# Fitting a helical minibinder to General stress protein 26

How does a small helical protein cover a greasy surface while also satisfying the polar groups beside it? That is the problem posed by this site on General stress protein 26, from an unclassified Aquimarina. Its strands display aliphatic and aromatic side chains, while the neighboring loops offer serines, charges and exposed backbone.

The target sequence: MVKVTKNNIRNTIEEIQNAILITKLGYLPPHISLLQTKEFDNKGNIWFLSDKYSVCNQDLLISNEATLIYSKPESSYFLSLFGKGEIIDDPEKLEELYNEEDVTYVKKREKETLTAIKFEILKADYWDDLNRESNTIFTKDYLE

The starting design, a minibinder of 71 residues: MRDYFRRVLERLDQVDVASLDDDAREYYRQIRYESQYIYDNADDLTSTEDLNFVLVVRVAVFVFFQYLRAQ

All structures and binding outcomes here are computed predictions, not measurements. Each variant is made from the best design so far and compared with it.

## The third helix and its surroundings

What does R11E/L55Y/Y67E do to the starting design? The variant ranks far worse and is dropped. Originally, binder L55 lies against target I20, binder Y67 meets target L28, and binder R11 grazes target L130. The mutated binder cannot be placed reliably, so its contacts are unknown, and no single mutation can take the blame.

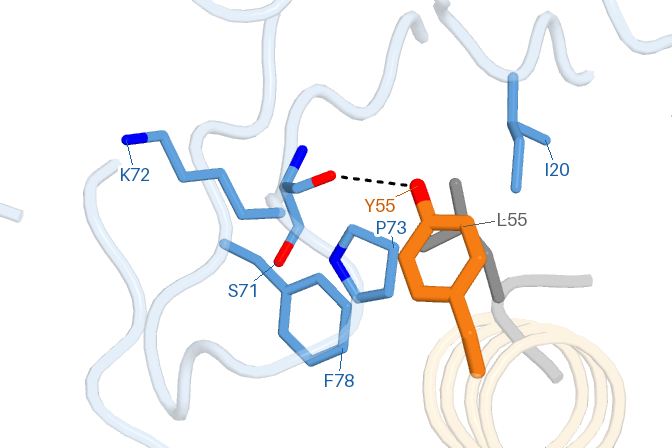
L55Y near target I20, S71 and F78, with the old side chain in gray, the new one in orange and target residues in blue. Throughout, dashed lines are the polar contacts of just the one model drawn; the text counts only contacts that most of the models share.

What about Y27E, on the second helix? It scores about level with the start and is not kept. The tyrosine rests on target L28 and P29, whereas the glutamate holds only L28. Binder F64 also comes to meet that leucine, which may make up for the loss.

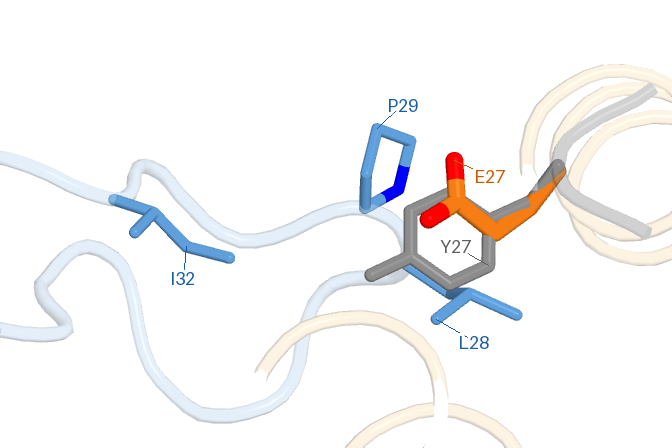
Y27E beside target L28, P29 and I32.

## The loop from S71 to S76 and the nearby strands

How does R58L fare? It is predicted to bind far worse, and the starting design stays. The arginine hydrogen bonds to target S71 and the backbone of S75, leans on F78 and forms a salt bridge with D129. With leucine, no dependable binding arrangement emerges, plausibly because a hydrocarbon side chain can replace none of those polar interactions.

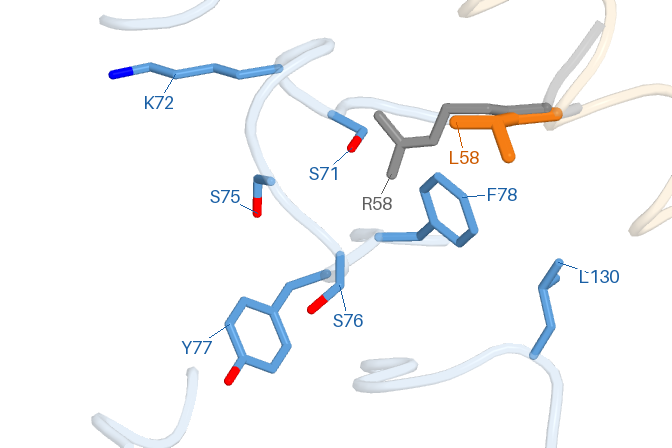
R58L among target S71, S75 and F78.

And R58Q, at the same position? It ranks better and becomes the best design so far. Glutamine gives up the salt bridge, but lies along target P73 and E74 and hydrogen bonds to the backbone of E74 and S75. Binder M1 and Y4 also gain contact with target E74. This suggests that the loop needs a hydrogen bonding partner more than a positive charge.

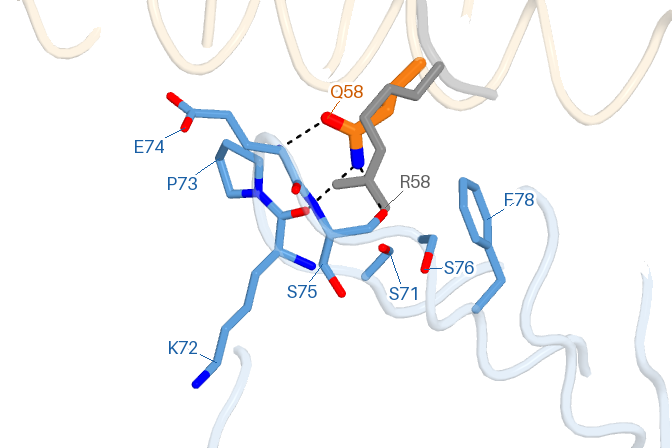
R58Q alongside target P73, E74 and S75.

What happens with Y4S/Y27A/V59F? The combination is computed to be strongly unfavorable and is discarded. Beforehand, binder Y4 touches target E74, S76 and L130, binder Y27 covers target L28 and P29, and binder V59 sits on target I20 and I69. Afterward, the binder's placement is uncertain. Removing the tyrosine rings could cost packing, and phenylalanine could crowd the strands, but these effects cannot be separated.

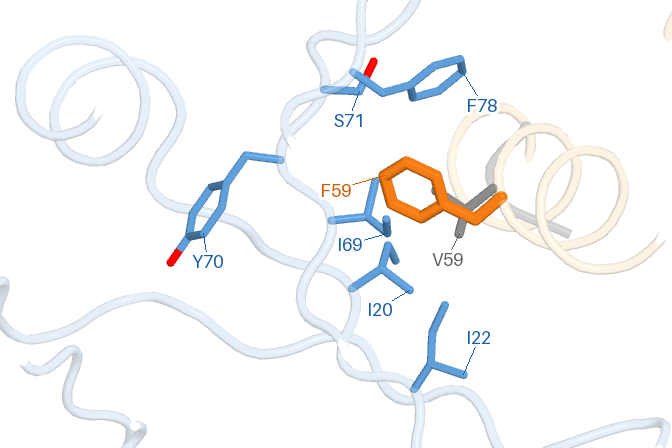
V59F facing target I20, I22 and I69.

Where does Q30R/Q58K/A60M land? It scores above the best design so far, and all three mutations are carried forward. Binder K58 hydrogen bonds to target S71 and the backbone of K72, P73 and S75, while resting against P73 and F78. Binder M60 settles onto target I32, which alanine hardly reached. Position 30 has no steady target contact with either residue. The lysine and methionine both offer plausible explanations, but neither is tested alone here.

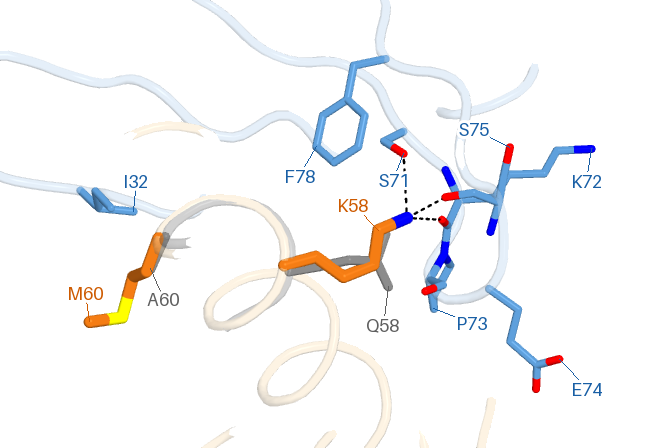
Q58K and A60M with target I32, S71, P73 and F78.

What is the effect of N52P? It is inferior by the score, so asparagine stays. Both residues touch target L34, and the contacts do not explain the difference. Proline restricts the backbone and lacks an amide hydrogen, so it may disturb this part of the third helix.

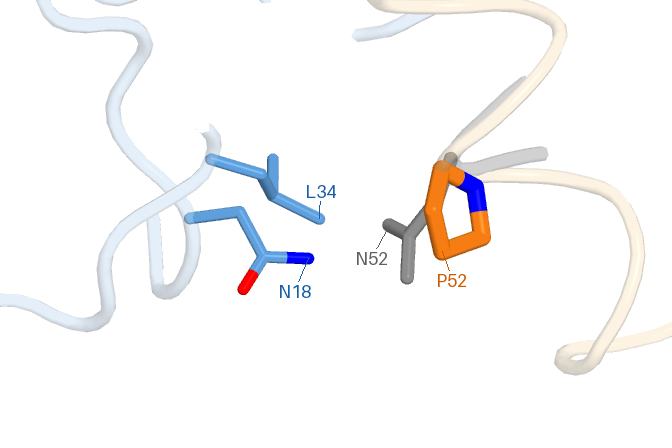
N52P next to target N18 and L34.

How does M1A/V59A/M60N compare? The ranking is essentially unchanged, and the mutations are left behind. Binder residue 1 skims target E74 either way, and binder N60 keeps the methionine's contact with target I32. Binder A59 meets target I20 and I32, where valine met I20, I22 and I69. Meanwhile, binder L55 shifts toward target K72 and P73, and binder N52 gains a hydrogen bond to target N18. The interface seems able to rearrange around smaller side chains here.

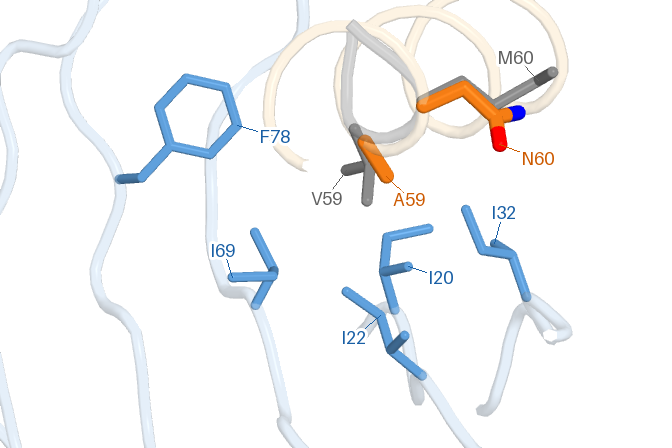
V59A and M60N over target I20, I22, I32 and I69.

What if K58R restores the original arginine? The variant ranks worse, and lysine is retained. Of the lysine's hydrogen bonds, arginine keeps only the one to the backbone of target S75, and the salt bridge between binder R11 and target D129 disappears too. Since the charge at position 58 is unchanged, the likelier cause is how the longer side chain and its broad tip fit the loop.

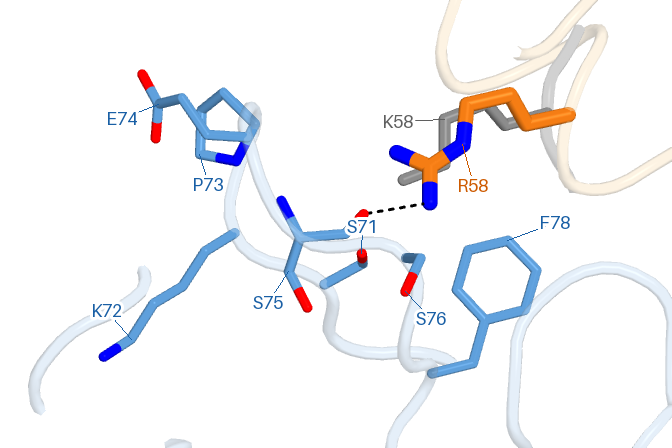
K58R beside target S71, K72, P73 and S75.

## The hydrophobic surface around L28 and I20

Does Y67W change the picture? Predicted binding is about the same, so tyrosine remains. Either ring lies against target L28, and binder N52 picks up a hydrogen bond to target N18 in the variant. The extra aromatic surface appears to find little more to cover.

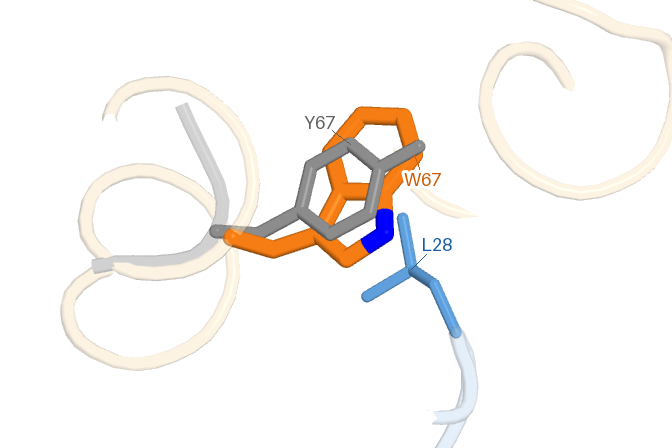
Y67W against target L28.

What does V59A do on its own? It is computed to be roughly neutral and is not adopted. Alanine again keeps target I20 and trades I22 and I69 for I32, while binder L55 moves from target I20 and S71 to K72 and P73. The salt bridge from binder R11 to target D129 is lost. Valine's exact shape seems dispensable, perhaps because its neighbors can adjust.

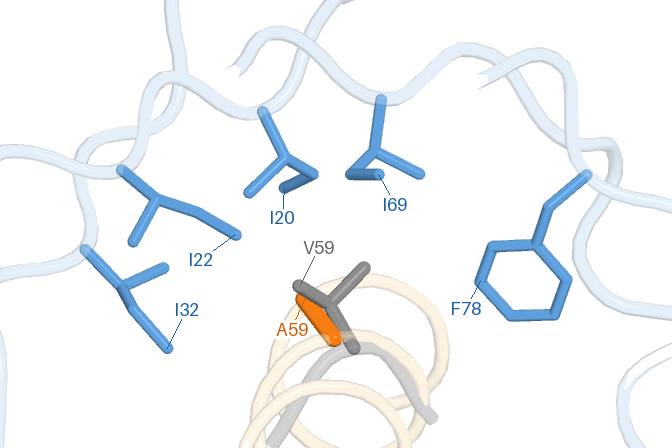
V59A among target I20, I22, I32 and I69.

## The loops carrying S75 and D129

How does the first helix take Y4A? This variant is predicted to bind worse and is set aside. The tyrosine reaches target S76 and L130, but alanine makes no lasting contact, and binder M60 also loses touch with target I32. Position 4 probably needs a long enough side chain to reach these loops.

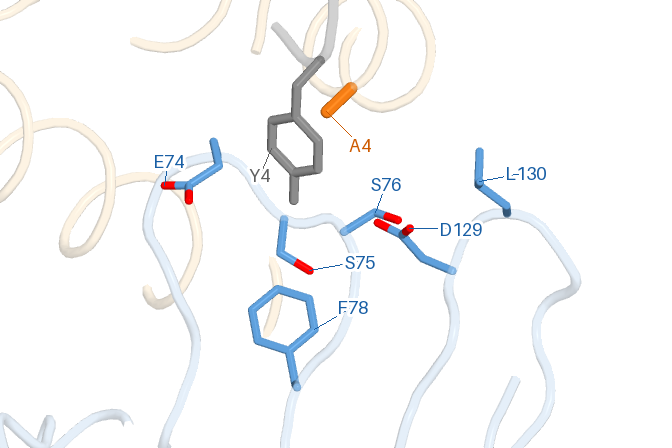
Y4A near target S76, D129 and L130.

What comes of Y4R/K58Q/Y67R? It scores far below the best design so far and goes no further. Binder R4 gives up target L130 but touches S75 and S76, hydrogen bonding to the S75 backbone. Binder R67 stays on target L28 and adds hydrogen bonds to the backbone of target L25 and Y27. Binder Q58, however, only brushes the loop that lysine bonded to. That loss may matter, but glutamine engaged the loop in an earlier variant, so the fault may lie in the combination.

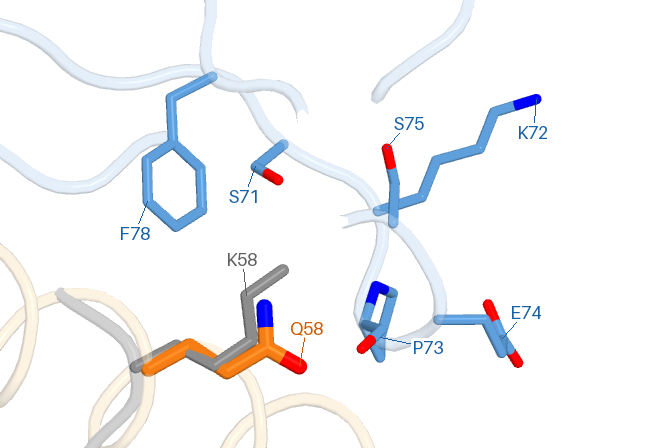
K58Q with target S71, P73, S75 and F78.

Does R7I make a difference? It ranks about the same and is not kept. Arginine and isoleucine both lean on target L130, which suggests that this contact relies on the hydrocarbon part of the side chain and has little need for charge.

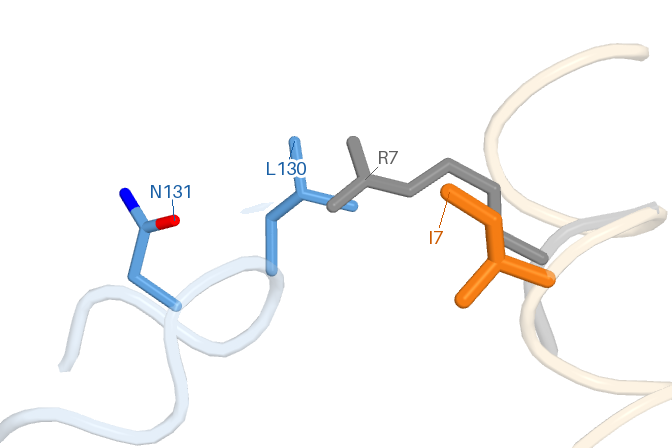
R7I beside target L130 and N131.

How does K58N turn out? It is superior by the score and becomes the best design so far. Asparagine lacks the lysine's hydrogen bonds to target S71 and P73, but keeps those to the backbone of K72 and S75 and still rests on P73 and F78. Binder Y4 gains contact with target E74 and S75, including a hydrogen bond to the S75 backbone. A compact amide may satisfy the loop while letting nearby side chains settle against it.

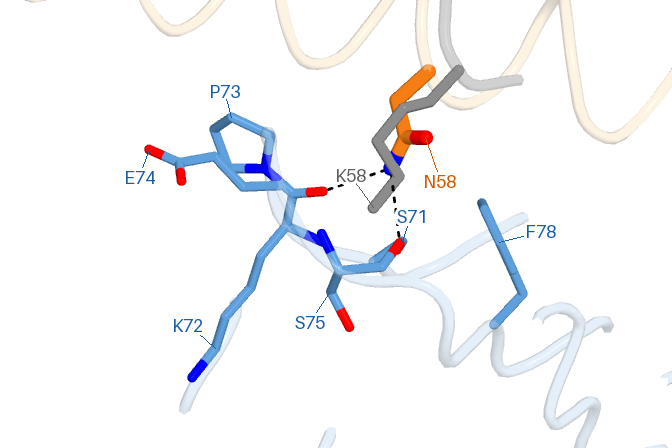
K58N alongside target K72, P73, S75 and F78.

What about Y4R alone, in this new setting? The score hardly moves, and tyrosine stays. Arginine preserves the contacts with target E74 and S76 and the hydrogen bond to the S75 backbone. It adds a hydrogen bond to target S76 and a salt bridge with D129, but these may only repay the cost of taking a charged group out of water.

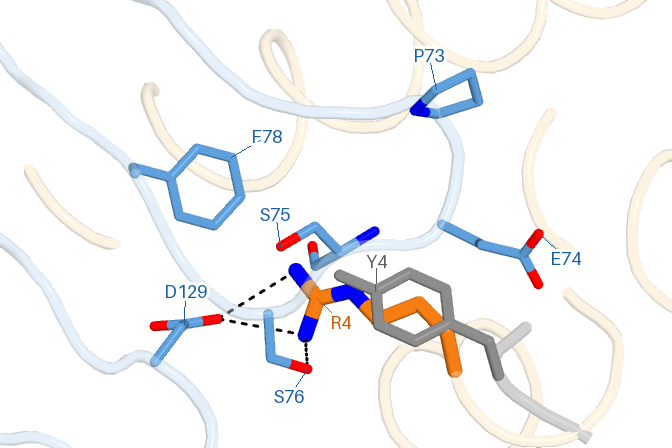
Y4R among target E74, S75, S76 and D129.

## The edge at L28 and P29

What follows from D23Y, on the second helix? It is computed to be unfavorable and is rejected. Aspartate only grazes target L28, and tyrosine makes similarly faint contact with L28 and P29. Elsewhere, binder R69 comes near the like charge of target R132. That could contribute, but the local contacts give no clear explanation.

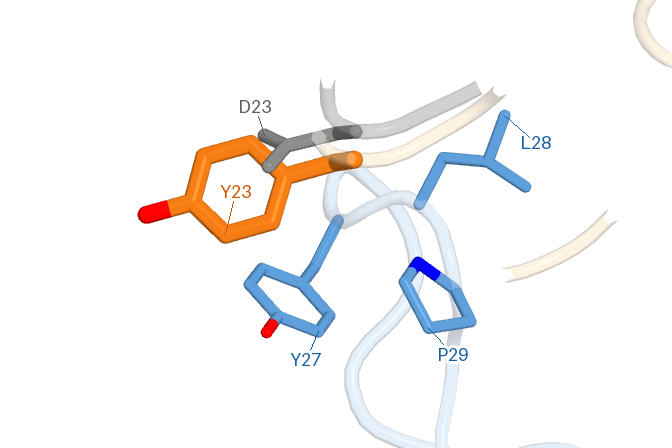
D23Y near target Y27, L28 and P29.

## The whole interface

The best design overall is the K58N variant, which carries Q30R/R58N/A60M relative to the start. It ranks far better than the starting design, and its interface is predicted with confidence.

Its sequence: MRDYFRRVLERLDQVDVASLDDDAREYYRRIRYESQYIYDNADDLTSTEDLNFVLVVNVMVFVFFQYLRAQ

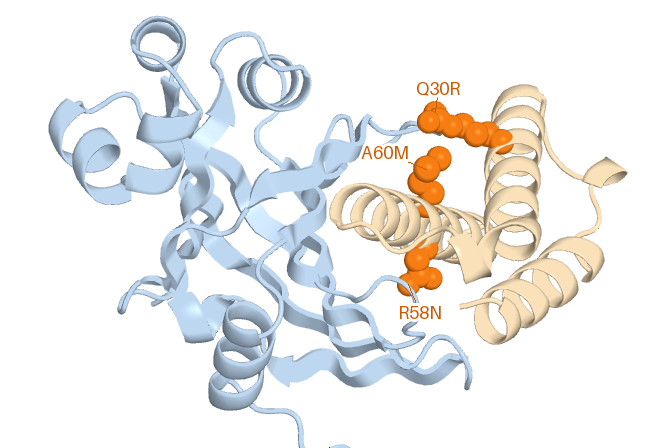
The final complex, with the target in pale blue, the binder in pale orange and the side chains that differ from the start as orange spheres.

The predictions favor a binder whose third helix lays a hydrophobic face across the target's strands. Binder L55, V59 and F62 cover target I20, I69, F78 and W127, while binder V63 and Y67 extend the patch to target P30 and L28. There is some latitude here: valine or alanine serves at position 59, and tyrosine or tryptophan at 67.

The clearest preference is at binder position 58, for a polar side chain that hydrogen bonds to the target's loop backbone around K72 to S75. Asparagine ranks above lysine, lysine and glutamine each rank above arginine, and leucine falls far below it. At position 4, the predictions favor a long side chain that reaches the same loop, either tyrosine or arginine.

The mutations to avoid, by these predictions, are leucine at 58, alanine at 4, proline at 52 and tyrosine at 23. Large aromatics at 55 and 59 also deserve caution, although they appear only in combinations. Additional hydrogen bonds and salt bridges do not reliably improve predicted binding, and how well a polar group fits the loop seems to matter more.